Nanobody variants against a Knr4/Smi1-like protein

The target is a Knr4/Smi1-like domain-containing protein from Pseudomonadota.

Target sequence: MIKQNSFVPYPEAMLPKGFKYPQSYLKLAQSTHAINYDEQYSFPWWFENAESNISEVIDIYFEITGIPNLLPFARNQEWAACFDISDKSGNPKIIVVNLDNTKYYETFENFDTWLKEAENDGW

Starting nanobody, numbered sequentially rather than by an antibody scheme: QLQLVESGGGLVQAGGSMRLSCAASRNVGFKMVGWHRQAPGKQRELVAKIKYAGITYADSVKGRFTISRDNTKNTVYLQMNSLKVEDTAVYYCAAQEFNDPETYWGQGTQVTVSS

Structure prediction before any mutation:
């Protein structure tokens, strides 16, 4: 697995009005530690960098999935983890969707809940 | 009520191969499926899992065992090659549905590897 050391979130000025990233996501973006690898554990999600046009990304995801307001932040092959940008709480819901079979999706209450599941599933 | 039923276990000579199957009682999507095993006197351990698109193997089985799934049959498989006596255990299928924190377990199938 390729080691990911950093990723670049969208600048605040590009974000939809009222939407705020969770602080724990921003902390990961600033981390000096490997996000998806260490000696004993591999994390299969790759955090995505900001694209040049956030509106195009949101529109493409709506076109593919039929779900509006998805802002993708991480990928695991055909699976995308997305913030719900309609959630203005500063701790938005997470939607994980299979881009090849969009009837398969899951929701998480917030980023920390998704991250705990992604890092340690108890198996 | 979801049920998982393992099959394919039995007696095999060391160096041999065996394929385990696990069938789910409902046609549902799983975010995670896997195989665990428990040898006599030992704790149950993960052998292999598929979570979303990611596959994980225990170090002791890497290169010898292969997990796969067939979504059209809602079935998961464990191909076990180059079997060793220490692979002797009861093998359990496990699965987790989308939006459900509960893990469902099968009843287990015995695999015995003789030297």
């Amino acid at each position: 697995m390729i080691k990911q050391n950093s990723f670049v979130p969208y600048p605040e000025a590009m974000l939809p009005k009222g939407f705020k990233y969770p602080q724990s996501y921003l902390k990961l973006a600033q981390s000096t530690h490997a996000i998806n690898y260490d000696e004993q554990y591999s994390f299969p999600w790759w955090f995505e960098n900001a694209e040049s046009n956030i509106s195009e990304v949101i529109d493409i995801y709506f076109e593919i999935t039929g779900i509006p307001n998805l802002l993708p932040f991480a990928r695991n092959q055909e699976w995308a983890a997305c913030f719900d940008i309609s959630d203005k709480s500063g701790n938005p819901k997470i939607i994980v969707v299979n881009l090849d079979n969009t009837k398969y999706y899951e929701t998480f209450e917030n980023f920390d809940t998704w991250l705990k599941e992604a890092e340690n599933d108890g198996w | 009520q979801l049920q998982l039923v393992e099959s394919g276990g039995g007696l095999v000579q060391a160096g041999g191969s065996m394929r385990l199957s696990c069938a789910a009682s409902r046609n549902v999507g799983f975010k995670m499926v896997g195989w665990h095993r428990q040898a006599p006197g030992k704790q149950r351990e993960l052998v292999a899992k598929i979570k979303y698109a990611g596959i994980t193997y225990a170090d002791s089985v890497k290169g010898r065992f292969t997990i796969s799934r067939d979504n059209t049959k809602n079935t998961v498989y464990l191909q076990m090659n180059s079997l060793k006596v220490e692979d002797t255990a009861v093998y359990y299928c496990a699965a987790q549905e989308f939006n459900d924190p509960e893990t469902y377990w099968g009843q287990g199938t015995q695999v015995t590897v003789s030297s």

All structures and outcomes here are computed rather than measured, so real binding may differ.

Q: A variant combines K49V and A94F. The binder's Lys49, in CDR2, forms a salt bridge with target Asp121, and both it and Ala94, in CDR3, rest against target Trp123. True or false: these edits would impair predicted recognition of the target?

A: True, and severely. The variant cannot be placed on the target with confidence, so its contacts are unknown. Valine cannot form the salt bridge, and phenylalanine may crowd the tryptophan, but the two effects cannot be separated.

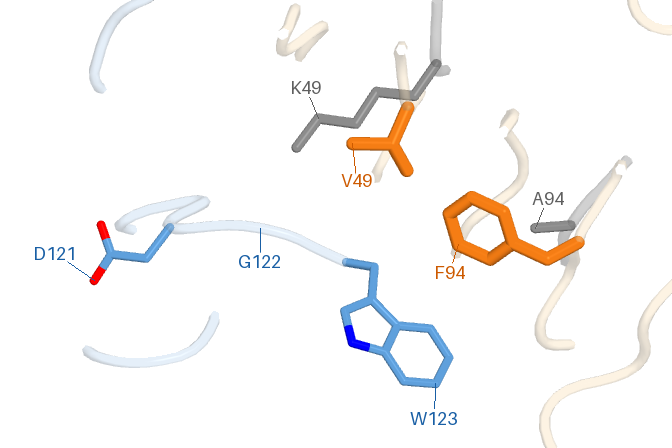
K49V and A94F are shown with old side chains in gray, new ones in orange and target Asp121, Gly122 and Trp123 in blue. Only one of the repeated predictions is pictured each time, with dashes for its possible hydrogen bonds; the text follows the consensus of the predictions, so the two can differ.

Q: The binder's Phe98, in CDR3, lies against target Trp79, Tyr104 and Glu106. Should I expect F98H to leave binding intact, or change it?

A: Expect a change for the worse. No reliable complex emerges. Histidine keeps a flat ring but is more polar, which probably suits the target's two aromatic side chains less well.

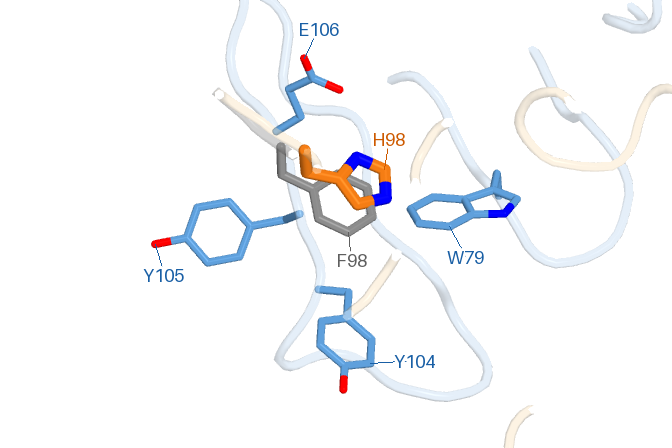
F98H is shown with target Trp79, Tyr104, Tyr105 and Glu106.

Q: The binder's Tyr52, in CDR2, nestles against target Trp45, Trp79 and Val96 and hydrogen bonds to Glu106. Its Thr103, in CDR3, touches and hydrogen bonds to target Trp123. Do Y52Q and T103I together undermine the predicted binding of the best design so far?

A: Yes, they undermine it, and the binder's placement becomes uncertain. Glutamine lacks a ring to cover the hydrophobic patch, and isoleucine has no hydroxyl to offer the tryptophan. Either loss could be responsible.

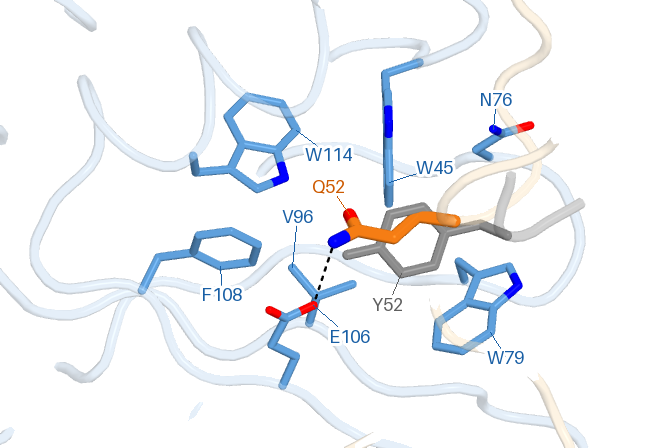
Y52Q is shown among target residues including Trp45, Trp79, Val96 and Glu106.

Q: Y52V and F98H replace two binder rings that both contact target Trp79 and Glu106, the tyrosine also reaching Trp45 and Val96. Does the pair hurt predicted binding?

A: Yes, it hurts greatly, leaving no trustworthy model of the contacts. The drop exceeds that of F98H alone, so Y52V appears to add damage. Valine is hydrophobic, but it is probably too short to fill the tyrosine's place and cannot supply its hydrogen bond.

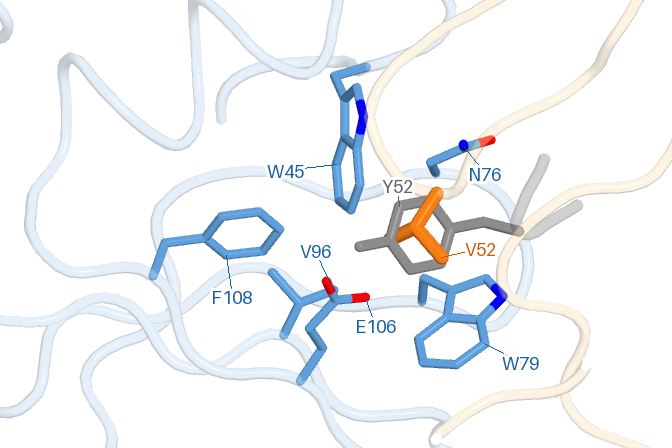
Y52V is shown with target residues including Trp45, Trp79, Val96 and Glu106.

Q: Say Y52R alone replaces the binder's tyrosine, which meets target Trp45, Trp79, Val96 and the acidic Glu106. Gain, loss, or no real change in predicted binding?

A: Loss, and a large one, with no dependable bound arrangement. Arginine could in principle pair with the glutamate, but the rest of this patch is largely nonpolar. Burying a charge there probably costs more than any pairing returns.

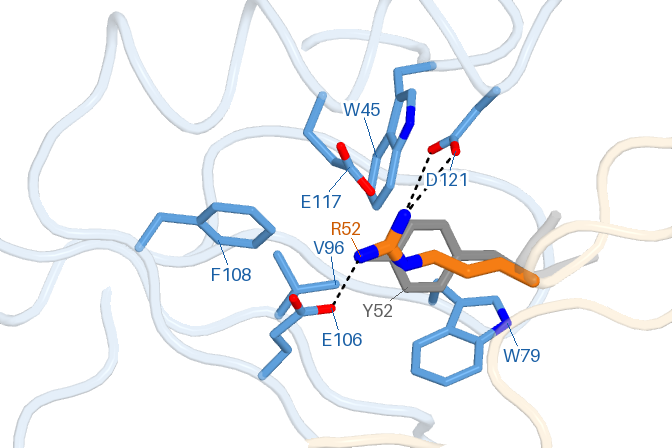
Y52R is shown with target residues including Trp45, Trp79, Val96 and Glu106.

Q: In the binder's CDR1, Gly29 grazes target Tyr104, while Lys31 forms salt bridges with target Glu106 and Glu117. What is the predicted binding consequence of G29L with K31N?

A: Decline. It is steep, and the variant has no well-defined position on the target. Neutral asparagine cannot balance the two glutamates, and leucine may restrict a loop shape that glycine allows. Their shares of the loss are unknown.

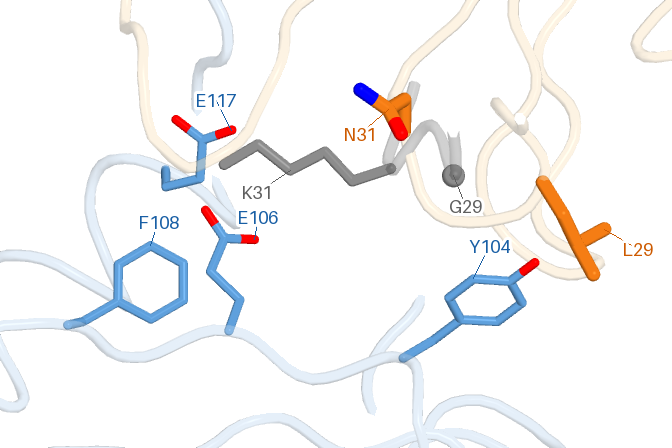
K31N and G29L are laid onto the earlier design's pose, beside target Tyr104, Glu106, Phe108 and Glu117.

Q: The binder's Gly34, in CDR1, makes only marginal contact with target Trp123. True or false: G34N would impair predicted recognition?

A: True, recognition is expected to suffer. The modelled complex is too uncertain to interpret. One possibility is that glycine, having no side chain, leaves room for the tryptophan that asparagine takes away.

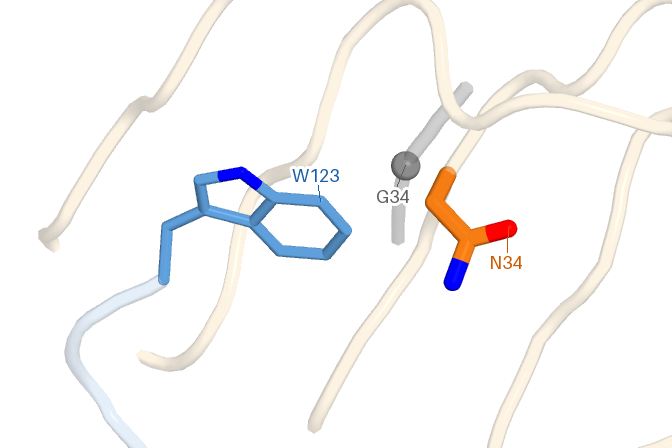
G34N is shown beside target Trp123.

Q: The best design so far is still the starting one, whose Phe98 contacts target Trp79, Tyr104 and Glu106. Should I expect F98L to leave binding intact, or change it?

A: Expect a large change for the better, and F98L is carried forward. Leucine keeps the same partners, while binder Asn27 gains a hydrogen bond to target Tyr104 and binder Ala53 reaches target Asn76. A smaller side chain that stays hydrophobic, unlike histidine, may let the neighbouring loops settle closer.

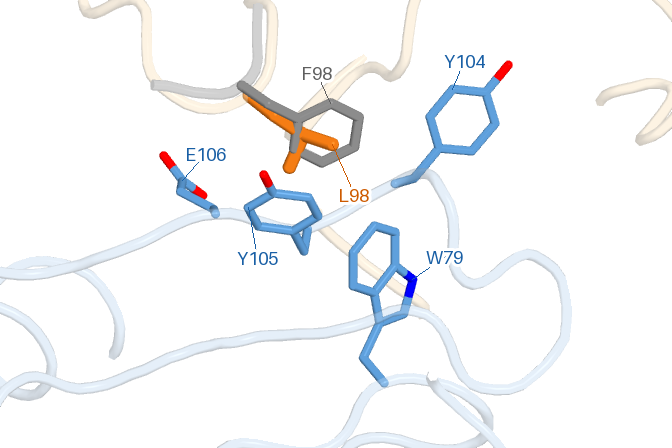
F98L is shown with target Trp79, Tyr104, Tyr105 and Glu106.

Q: In the binder's CDR1, Val28 brushes target Tyr104, and Lys31 pairs with target Glu106 and Glu117. Do V28N and K31R undermine what the best design so far is predicted to do well?

A: No, they build on it. Predicted binding improves, and both edits are kept. Binder Asn28 remains peripheral, and Arg31 keeps the salt bridge to target Glu106 but only leans against Glu117. Binder Asn27 now also packs against target Tyr104, and framework Leu46 meets target Trp123. Better overall seating may outweigh the lost salt bridge, though neither edit can be credited alone.

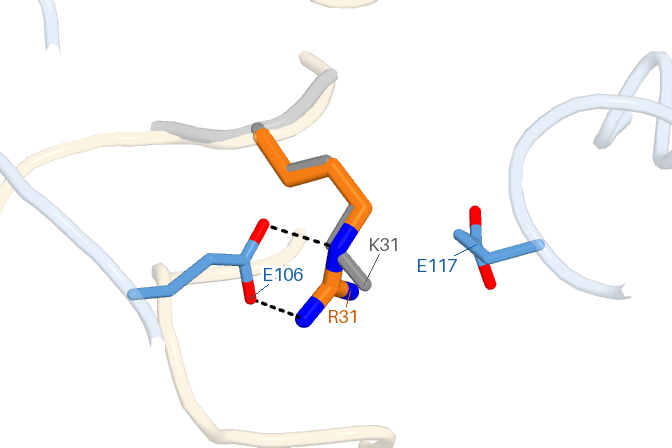
K31R is shown with target Glu106 and Glu117.

Q: The binder's Asn28 scarcely reaches target Tyr104, while its Ala94 sits against target Trp123. Do N28M and A94M together hurt predicted binding?

A: Yes, they hurt it badly. Each methionine keeps its predecessor's contact, but binder Lys49 leaves target Trp123 and trades its salt bridge with Asp121 for simple packing. Binder Leu98 also loses a contact with target Tyr105. Extra bulk at binder position 94 may disturb the fit around the tryptophan, as suspected for A94F, but neither edit there is tested alone.

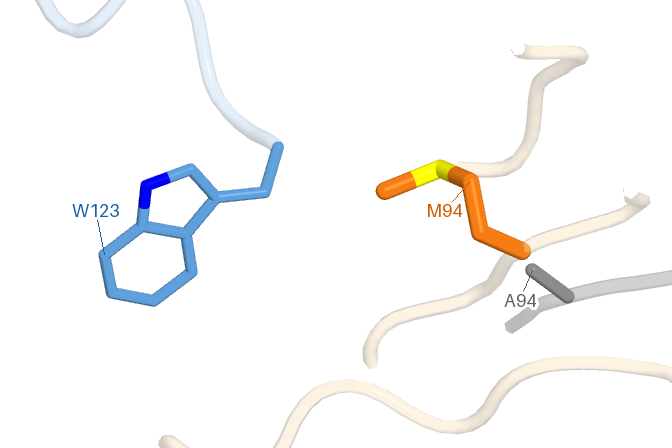
A94M is shown beside target Trp123.

Q: The binder's Asn27, in CDR1, touches and hydrogen bonds to target Tyr104. Its Lys51, in CDR2, forms a salt bridge with target Glu117 and hydrogen bonds to the backbone of Glu117 and Asn120. Say we introduce N27I and K51A: gain, loss, or no real change in predicted binding?

A: A heavy loss, with no credible docked structure. Neither new side chain can hydrogen bond or carry a charge, so the binder probably gives up polar anchors on two parts of the target at once.

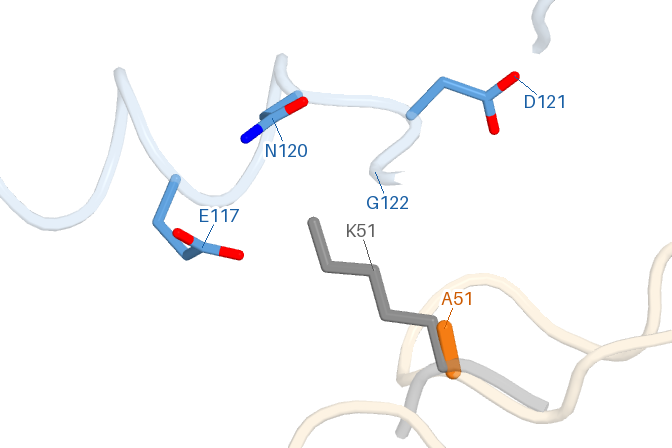
K51A is laid onto the earlier design's pose, near target Glu117, Asn120, Asp121 and Gly122.

Q: In the binder's CDR2, Lys51 holds target Glu117 and Asn120, and Ala53 lies against target Asn76 and Gln77. What verdict describes the predicted binding consequence of K51Y with A53H?

A: Decline. This is despite new contacts: binder Tyr51 meets target Pro44, Trp45, Glu117 and Ala118, hydrogen bonding to Trp45 and, through its own backbone, to Asn76. Binder His53 touches target Gln77 and hydrogen bonds to Glu78. However, the lysine's salt bridge and hydrogen bonds disappear, binder Asn27 leaves target Tyr104, and binder Met32 leaves target Gly122. The new interactions seem to be worth less than those they displace.

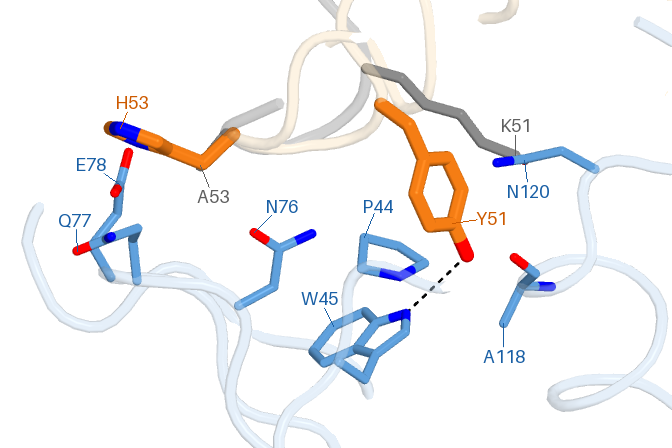
K51Y and A53H are shown with target residues including Pro44, Trp45, Asn76, Gln77 and Glu78.

Q: In the binder's CDR1, Asn28 skims target Tyr104, and Met32 rests on target Gly122 and Trp123. True or false: N28S with M32K would impair predicted recognition?

A: False; predicted recognition stays about steady, and the edits are not kept. Binder Ser28 remains peripheral, while Lys32 loses target Gly122 but retains Trp123. Lysine's long hydrocarbon stem may stand in for methionine against the ring.

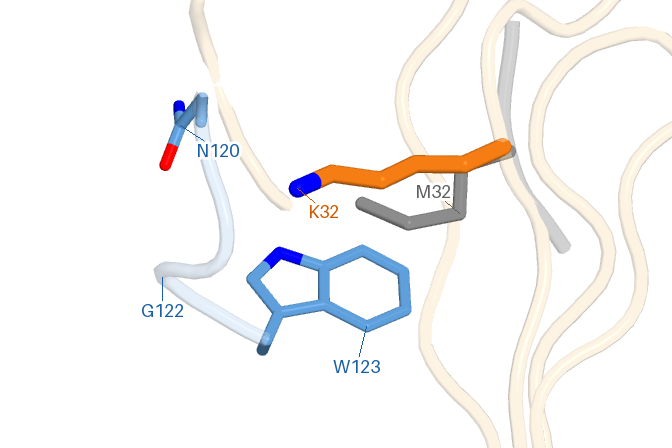
M32K is shown with target Asn120, Gly122 and Trp123.

Q: The binder's Ala53 contacts target Asn76 and Gln77, and its Thr103 both touches and hydrogen bonds to target Trp123. Should I expect A53V with T103L to leave binding intact, or change it?

A: Expect a change for the worse. Binder Val53 keeps only target Gln77, binder Leu103 touches target Trp123 without the hydrogen bond, and binder Met32 slips off target Gly122. As with T103I, the missing hydroxyl is a plausible cause, but both variants carry another edit that could contribute.

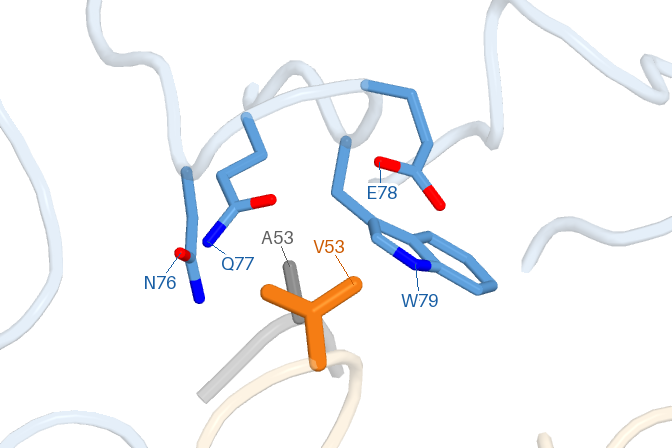
A53V is shown with target Asn76, Gln77, Glu78 and Trp79.

Q: The binder's Asn28 makes only glancing contact with target Tyr104, as does its Gly54, in CDR2, with target Asn76. Do N28S and G54T undermine the predicted binding of the best design so far?

A: No, they improve on it, and both are carried forward. Binder Thr54 packs against target Pro44 and hydrogen bonds to Asn76. Binder Ser28 stays marginal, and Met32 loses target Gly122. Threonine's methyl and hydroxyl groups seem well suited to a proline beside an amide, although without G54T alone the gain belongs to the pair.

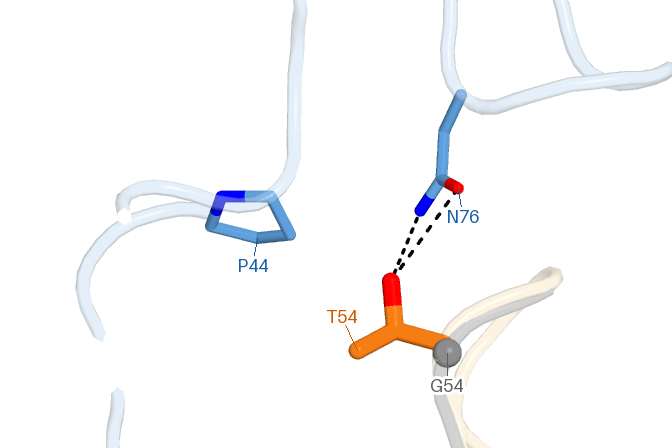
G54T is shown with target Pro44 and Asn76.

Q: The binder's Ala53 now touches target Asn76 and Gln77, with a hydrogen bond from its backbone to the latter. Its Leu98 fits against target Trp79, Tyr104, Tyr105 and Glu106. Do A53H and L98W hurt predicted binding?

A: Yes, sharply, and no convincing complex remains. Tryptophan may be too large for a site where leucine outperforms phenylalanine. A53H also appears in an earlier variant that declines, so it may share the blame.

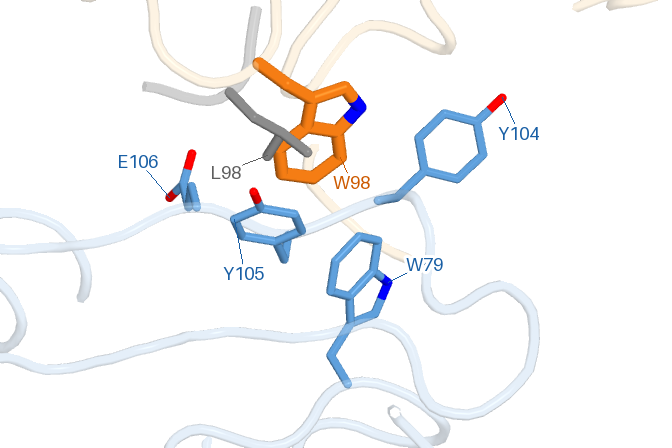
L98W is shown with target Trp79, Tyr104, Tyr105 and Glu106.

The best design overall differs from the start by V28S, K31R, G54T and F98L. It is predicted to bind far better, and its interface is modelled with confidence.

Final sequence: QLQLVESGGGLVQAGGSMRLSCAASRNSGFRMVGWHRQAPGKQRELVAKIKYATITYADSVKGRFTISRDNTKNTVYLQMNSLKVEDTAVYYCAAQELNDPETYWGQGTQVTVSS

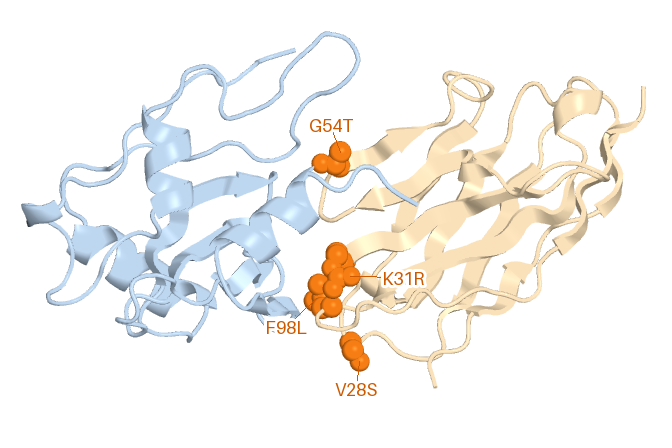
The whole final complex is shown with the target in pale blue, the binder in pale orange and the side chains that differ from the start as orange spheres.

The predictions favor a binder that covers the patch around target Trp79 with well-fitted, uncharged side chains. That means tyrosine at binder position 52, which offers a ring and a hydrogen bond to target Glu106, and leucine at binder position 98. Arginine or valine at 52 and histidine at 98 are disfavored, and tryptophan at 98 is suspect.

Around target Trp123, they favor packing from binder Met32, His36, Leu46, Lys49 and Gln96, a hydrogen bond from Thr103, and small residues at 34 and 94, where added bulk appears costly. Binder position 32 also seems to accept lysine.

The target's acidic side chains and nearby backbone appear to call for positive partners, supplied by binder Arg31, Lys49 and Lys51. Every variant that removes one of these charges is predicted to bind worse, though each also carries a second edit. Hydrogen bonds complete the favored interface: binder Asn27 to target Tyr104, binder Thr54 to target Asn76, and binder Asn99 to the target strand from Tyr105 to Thr107. Binder position 53 is probably best left as alanine, and new contacts are best avoided when they come at the expense of these anchors.